The starting design is an 84-residue minibinder that rests its second and third helices, and the loop between them, against a SET domain-containing protein.

Target sequence: MIAAVTIGKSPKRGRGVFAVKNIKKGTVIEISPVIVLTPEERKAIEKTLLFHYIFEWGDDKKKAAVALGYVSMYNHSYDANCEYEMEFGKKRMTVRAVKDIKEGEELYINYNATPDDTTPVWFDTK

Starting design: DKTMKEIIKEVEKEIKEYLKLAKKKGNKEVIKLLKKLQKEFKKFAKQFNKYTDEPDSDVPDGPLAWVLVIRTRKFAKLLKKKIN

Predicted starting complex, target first:
Amino acid sequence: MIAAVTIGKSPKRGRGVFAVKNIKKGTVIEISPVIVLTPEERKAIEKTLLFHYIFEWGDDKKKAAVALGYVSMYNHSYDANCEYEMEFGKKRMTVRAVKDIKEGEELYINYNATPDDTTPVWFDTK
Amino acid sequence: DKTMKEIIKEVEKEIKEYLKLAKKKGNKEVIKLLKKLQKEFKKFAKQFNKYTDEPDSDVPDGPLAWVLVIRTRKFAKLLKKKIN
Repeated sequence: MIAAVTIGKSPKRGRGVFAVKNIKKGTVIEISPVIVLTPEERKAIEKTLLFHYIFEWGDDKKKAAVALGYVSMYNHSYDANCEYEMEFGKKRMTVRAVKDIKEGEELYINYNATPDDTTPVWFDTK
Repeated sequence: DKTMKEIIKEVEKEIKEYLKLAKKKGNKEVIKLLKKLQKEFKKFAKQFNKYTDEPDSDVPDGPLAWVLVIRTRKFAKLLKKKIN
């Protein structure tokens, strides 16, 4: 399910997601399936263009997900007007408005969904 | 809001500075970890710039890239605290 949005050119970077009508705070904009990749498959696609479109996936953050809706098309803001939720068991993502959004506005999510995570990303220190 | 390219440059500079400080203090374990972090982050930055430096590039910064940069910055700061 995807409602009330379109893809357009973003003044910030590349393409972005834009409101085609006013969207009230709390509205579910998108519920989209994801393709879940193993850690090995993630490592392979990280060397491709898909590096810019995948999310970490799973409780251990070792898998990756390729979202099939517009979820990968949202640009980042720390003052985002949308948020996303991952449902690992259901292999889906939901995007929801956290502010009122006017027609024509760009929709943003905060890519840094786990701000307190200090786990080393490149190598095991154990 | 800073761009991802600006943040990547800041993190590279921070790791370099922390490595210099760790060498001055002689903390061998922190030196080893910072050198490894610097090497891996350089690989990441090269990969990120491969697609974002192209003319007509329309790729986003990306959720994974953003997370990797932020975690790297936080880990480097934790290593800096261990220098003394």

Binder helix 2 covers the target's aromatic Phe51, His52, Trp122 and Phe123, while the loop reaches target Arg15 and His52. From helix 3, Leu64 nestles against target Phe51 and Ile54, Trp66 meets target His76, Tyr78 and Tyr111, and Arg71 pairs with target Glu56 and Asp117. Every structure and every gain or loss in affinity here is computed, not measured. All edits are to the binder.

How would you categorise Leu33→Phe + Asp61→Pro + Leu64→Ile + Arg71→Val: affinity-enhancing, affinity-reducing or affinity-neutral?

Prediction: Strongly affinity-reducing relative to the start. This candidate has no reliable modelled position on the target. Valine cannot form Arg71's salt bridges, which may contribute, but no single edit can be blamed.

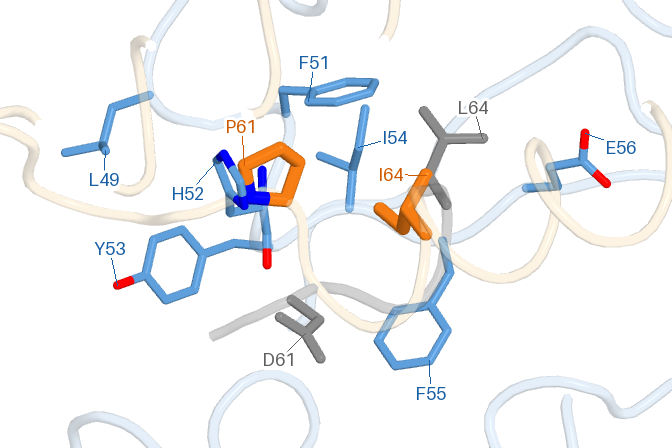
Leu64→Ile and Asp61→Pro are overlaid on the starting pose, old side chains gray and new ones orange, with target residues including Phe51, His52 and Ile54 blue. Only one of the repeated predictions is pictured each time, with dashes for its possible hydrogen bonds; the discussion ignores those that don't recur across predictions.

Does Tyr51→Gln + Ala65→Pro weaken the interaction with the target?

Prediction: No, it tightens, and this becomes the running best. Gln51 gives up tyrosine's contacts with target Leu49 but hydrogen-bonds to target His52 and the Thr48 backbone. Pro65 keeps alanine's contact with target Phe51 and adds His52. Proline often suits a helix's first turn and may steady helix 3, though either edit could supply the gain.

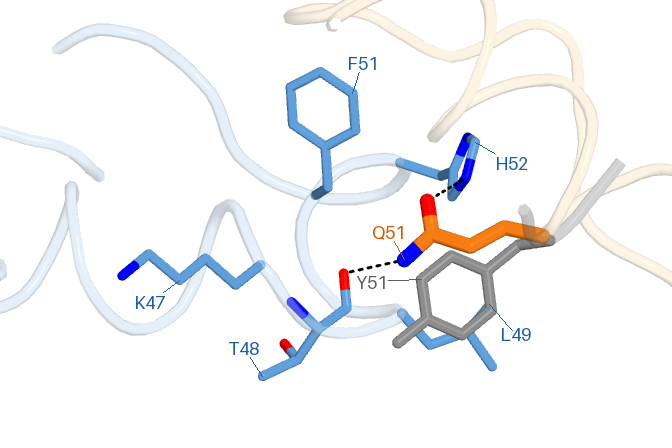
Tyr51→Gln is shown beside target Thr48, Leu49 and His52.

What effect does Gln51→Tyr + Trp66→Tyr + Ile70→Met + Phe75→Ala have on affinity?

Prediction: Affinity increases, and these edits join Pro65 in the running best. Binder Tyr51 recovers its original contacts. Tyr66 adds hydrogen bonds to target His76 and Tyr78, where the preceding design's tryptophan only packs, suggesting that a hydroxyl-bearing ring suits this polar, aromatic patch. Met70, like isoleucine, hardly reaches the target, and Ala75 loses packing against target Pro120 and Phe123. Tyr66 is a plausible but unproven source of the gain.

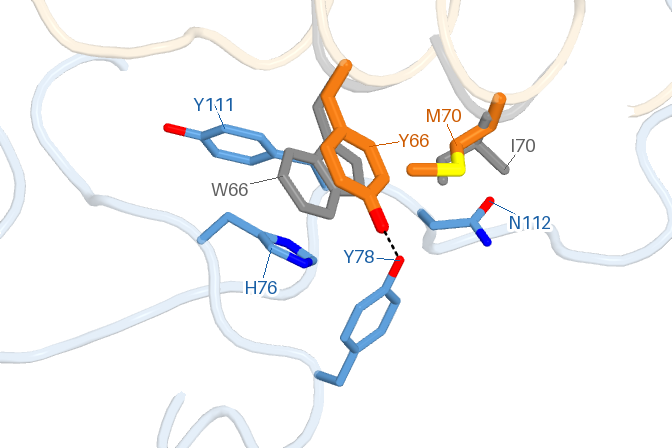
Trp66→Tyr and Ile70→Met appear with target His76, Tyr78, Tyr111 and Asn112.

Does Asp1→Ser + Glu40→Leu + Pro63→Gln + Pro65→Leu strengthen or weaken the complex?

Prediction: It weakens it greatly, and no dependable bound arrangement emerges. In the running best, Pro63 lies against target Phe55 and Tyr111, and Pro65 against target Phe51 and His52. Replacing both may loosen the start of helix 3.

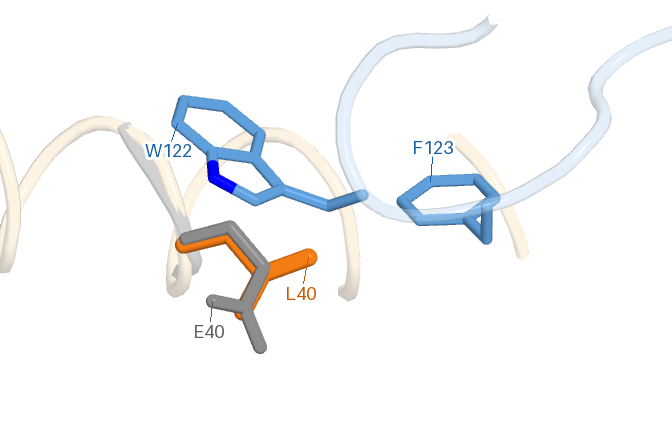
Glu40→Leu is overlaid on the running best's pose near target Trp122 and Phe123.

What's the verdict on Leu64→Lys + Tyr66→Lys?

Prediction: Unfavourable, with much weaker binding. Lys64 gains salt bridges to target Glu46 and Glu56, but brings positive charge near target Arg42 and into a partly hydrophobic site. Lys66 loses tyrosine's hydrogen bonds to target His76 and Tyr78. The new charge pairs apparently cannot cover these costs.

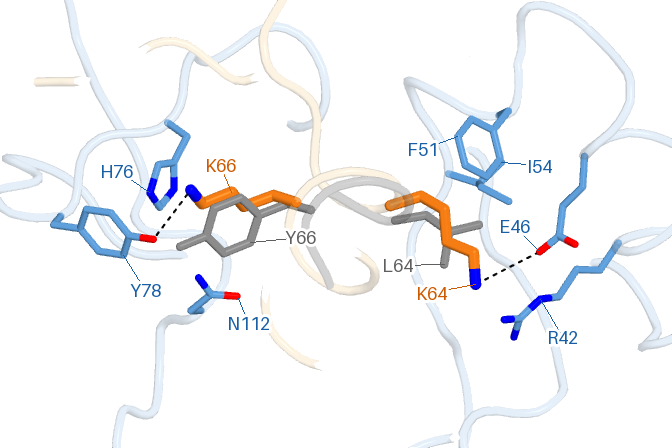
Leu64→Lys and Tyr66→Lys appear with target Arg42, Glu46, Phe51, His76 and Tyr78.

Is Leu37→Lys + Tyr51→Met + Pro65→Leu + Leu79→Met affinity-enhancing, affinity-reducing or affinity-neutral?

Prediction: Strongly affinity-reducing. Lys37 loses leucine's hold on target Trp122 and Phe123, Met51 retains only target Thr48, and Met79 leaves target Thr125. Leu65 keeps proline's partners. Poorer coverage of the target's aromatic surface is a likely cause.

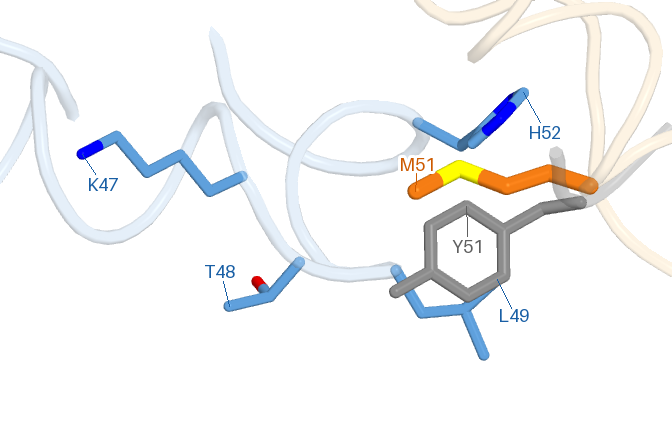
Tyr51→Met is shown beside target Lys47, Thr48, Leu49 and His52.

Does Asp1→Tyr + Met4→Ile weaken the interaction?

Prediction: Yes, it does. Tyr1 trades a hydrogen bond to target Ser77 for packing against target Arg13 and His76, while binder position 4 makes no lasting contact either way. The small acidic residue may suit this polar spot better.

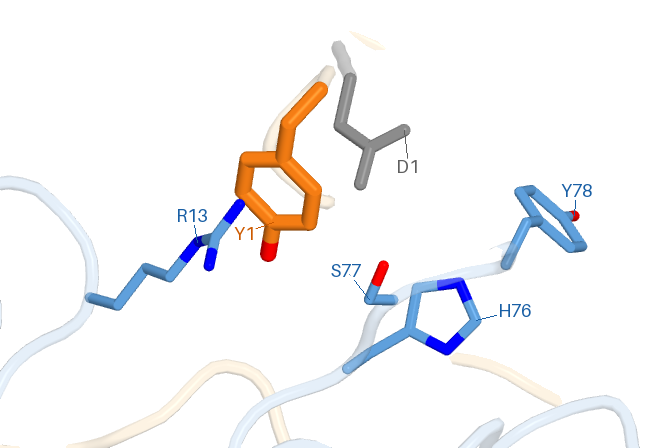
Asp1→Tyr appears among target Arg13, His76, Ser77 and Tyr78.

How does Lys36→Met + Asp58→Tyr + Asp61→Tyr + Leu64→Tyr affect affinity?

Prediction: Affinity decreases sharply. The loop loses Asp58's salt bridge and backbone hydrogen bond to target Arg15, along with Asp61's links to target Arg13 and His52. Met36 still meets target Phe123, and Tyr64 adds hydrogen bonds to target Arg42 and Glu46, so the lost loop contacts look the likelier explanation.

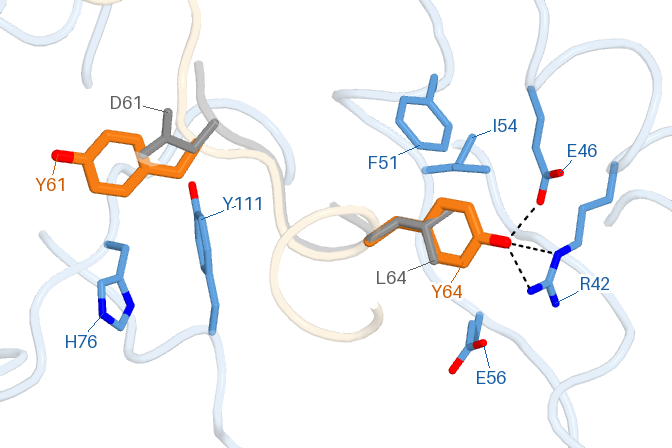
Leu64→Tyr and Asp61→Tyr are shown with target Arg42, Glu46, His76 and Tyr111.

Is the complex stronger or weaker with Glu40→Ala + Gly62→Leu?

Prediction: Much weaker. Leu62 presses against target His52 and Tyr53, where glycine makes little contact. Ala40 meets target Phe123 instead of Trp122, and binder Phe41 and Phe44 also lose that tryptophan. The loop may need glycine's backbone freedom, or the changes along helix 2 may be responsible.

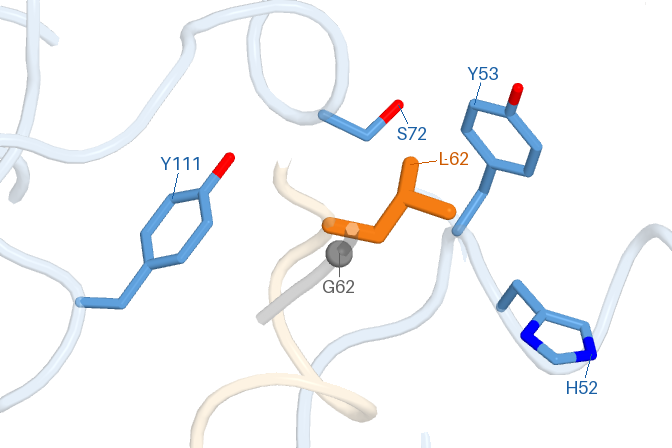
Gly62→Leu appears beside target His52, Tyr53, Ser72 and Tyr111.

What's the verdict on Thr3→Gln + Asp58→Gln + Gly62→Tyr + Pro63→Phe?

Prediction: Very unfavourable, and the binder cannot be placed with confidence. Glutamine lacks the charge that pairs Asp58 with target Arg15, and bulky rings may distort the compact glycine-proline entry into helix 3.

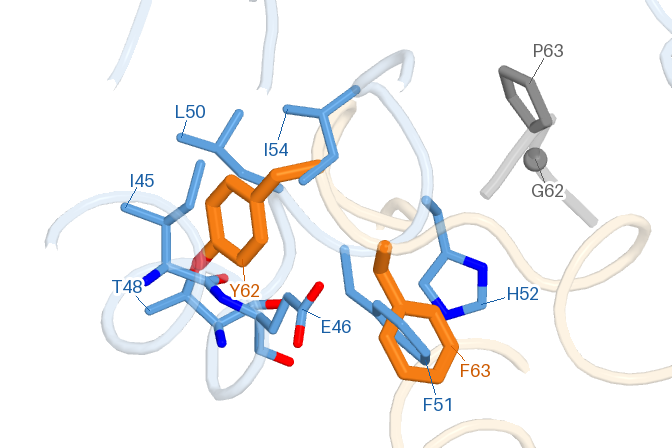
Gly62→Tyr and Pro63→Phe are overlaid on the running best's pose, with target Phe51, His52 and Ile54 among the residues drawn.

Would you class Lys36→Arg + Phe41→Leu + Leu64→Ile + Leu68→Phe as enhancing, reducing or neutral for affinity?

Prediction: Affinity-reducing. Arg36 shifts from target Phe123 to Trp122, Leu41 loses target Trp122, and Phe68 loses target Phe51. Ile64 gains target Phe55 but leaves Arg42 and Glu46. Shape seems to matter even when side chains stay hydrophobic.

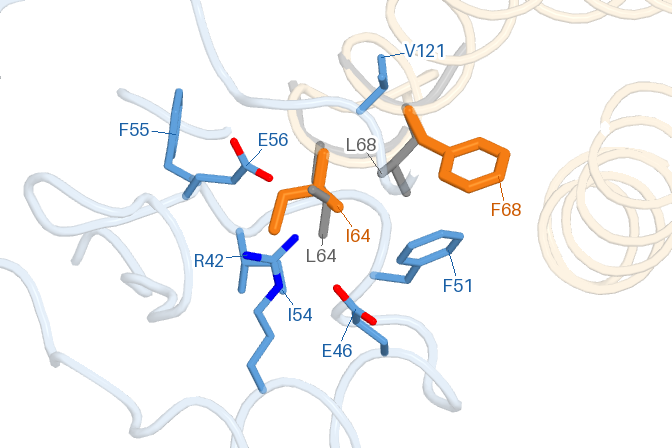
Leu64→Ile and Leu68→Phe appear with target Arg42, Glu46, Phe51, Ile54 and Phe55.

Does Met4→Tyr + Phe48→Tyr + Pro63→Leu + Thr72→Trp weaken the interaction?

Prediction: Yes, greatly, though contacts at the edited sites do not explain why. Leu63 keeps proline's partners and adds target Tyr84, Tyr48 still meets target His52, and binder positions 4 and 72 remain largely uninvolved. Elsewhere, binder Leu33, Lys36 and Leu37 lose target Phe123, suggesting a shifted fit.

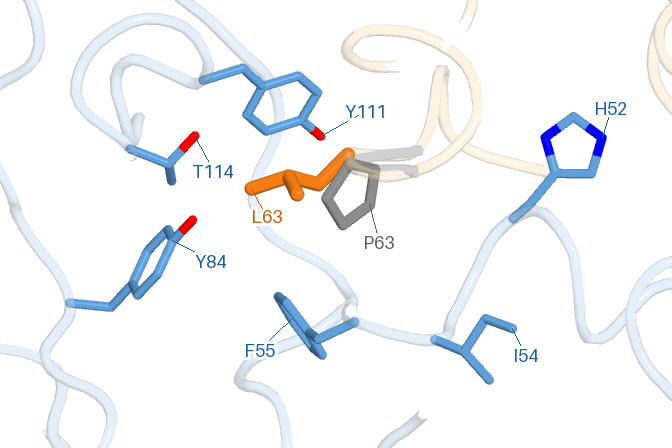
Pro63→Leu is shown near target Phe55, Tyr84 and Tyr111.

What does Thr52→His + Tyr66→His do to affinity?

Prediction: Affinity decreases. The binder's new His52 rests against the target's His52, which threonine only grazes. His66 keeps a hydrogen bond to target Tyr78 but loses the one to His76 and the packing against Asn112, perhaps because its shorter side chain cannot span the patch.

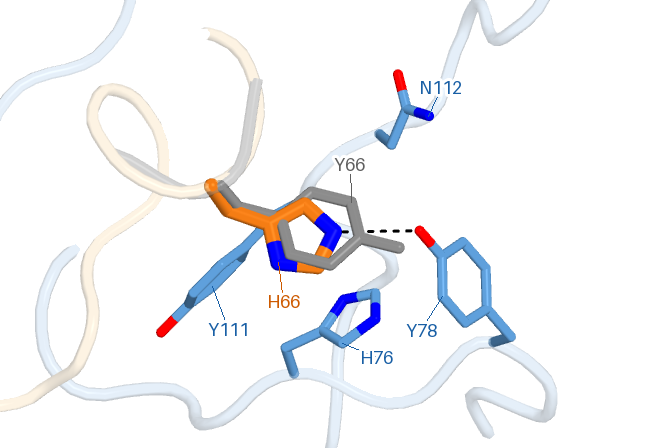
Tyr66→His appears with target His76, Tyr78, Tyr111 and Asn112.

Does Val59→Thr + Asp61→Glu + Leu64→Lys + Tyr66→Phe strengthen or weaken the complex?

Prediction: It weakens it greatly. Thr59 and Glu61 preserve their predecessors' contacts. Lys64 again pairs with target Glu46 and Glu56 while sitting near Arg42, and Phe66 keeps tyrosine's packing without its hydrogen bonds. Both the added charge and the missing hydroxyl are plausible costs.

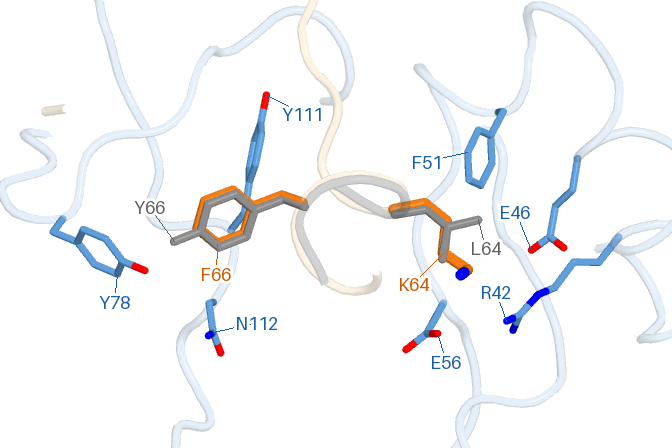
Leu64→Lys and Tyr66→Phe are shown with target Arg42, Glu46, Glu56, Tyr78 and Tyr111.

What's the verdict on Leu64→Ala + Arg71→Lys?

Prediction: Unfavourable, with weaker binding. Ala64 makes a backbone hydrogen bond to target Ile54 but no longer reaches Arg42, Glu46 or Glu56. Lys71 keeps the salt bridge to target Glu56 and loses the one to Asp117. Arginine's broad charged tip probably spans these acids better.

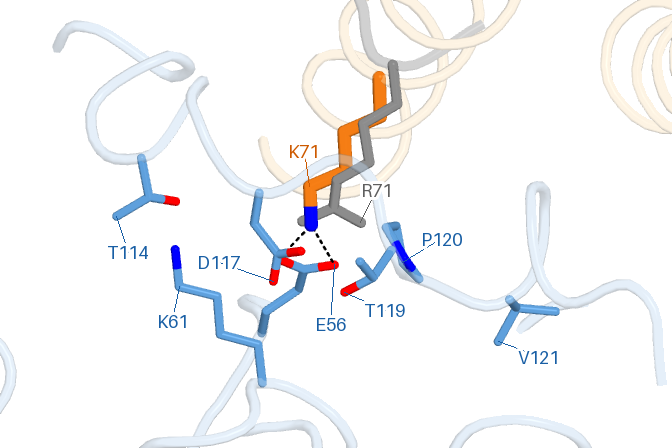
Arg71→Lys appears near target Glu56, Asp117, Thr119 and Val121.

Is Gly62→Ser + Arg71→Met affinity-enhancing, affinity-reducing or affinity-neutral?

Prediction: Strongly affinity-reducing. Ser62 gains a hydrogen bond to target His52, but uncharged Met71 forfeits the salt bridges to target Glu56 and Asp117. Lost charge pairing, a more restricted loop or both could account for the drop.

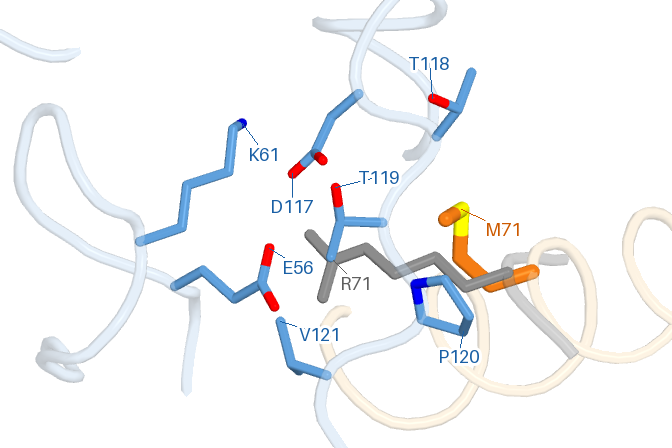
Arg71→Met is shown with target Glu56, Asp117, Thr119 and Pro120.

The best design overall is the third candidate, predicted to bind far better than the start. Its net edits are Ala65→Pro + Trp66→Tyr + Ile70→Met + Phe75→Ala.

Final design: DKTMKEIIKEVEKEIKEYLKLAKKKGNKEVIKLLKKLQKEFKKFAKQFNKYTDEPDSDVPDGPLPYVLVMRTRKAAKLLKKKIN

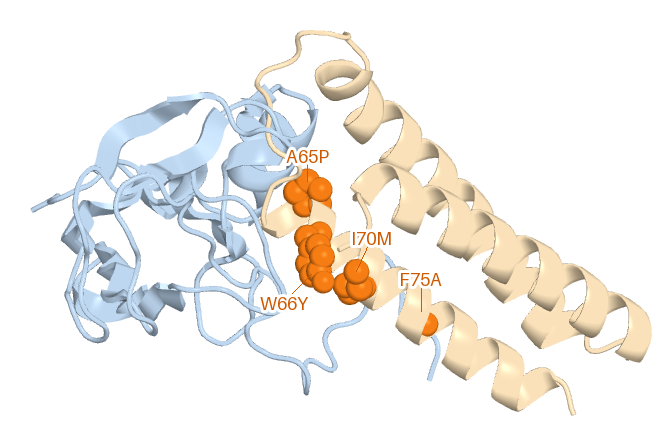
The final complex has the target in pale blue and the binder in pale orange, with side chains that differ from the start as orange spheres.

Because every candidate combines edits, the target's preferences at individual positions are inferences. On binder helix 3, the predictions favour leucine at 64 against target Phe51 and Ile54, tyrosine at 66 hydrogen-bonding to target His76 and Tyr78, and arginine at 71 bridging target Glu56 and Asp117. They favour a compact entry into that helix through Gly62, Pro63 and Pro65, and loop aspartates at 58 and 61 facing target Arg15 and Arg13. On helix 2, they favour keeping Leu37, Phe41, Phe44 and Tyr51 over the target's aromatic surface.

The changes to avoid, by these predictions, are enlarging binder Gly62, replacing those prolines, putting lysine at 64 or 66, and removing the charges at 58, 61 or 71. A new salt bridge or hydrogen bond is not expected to be enough when established packing or polar contacts are lost along with it.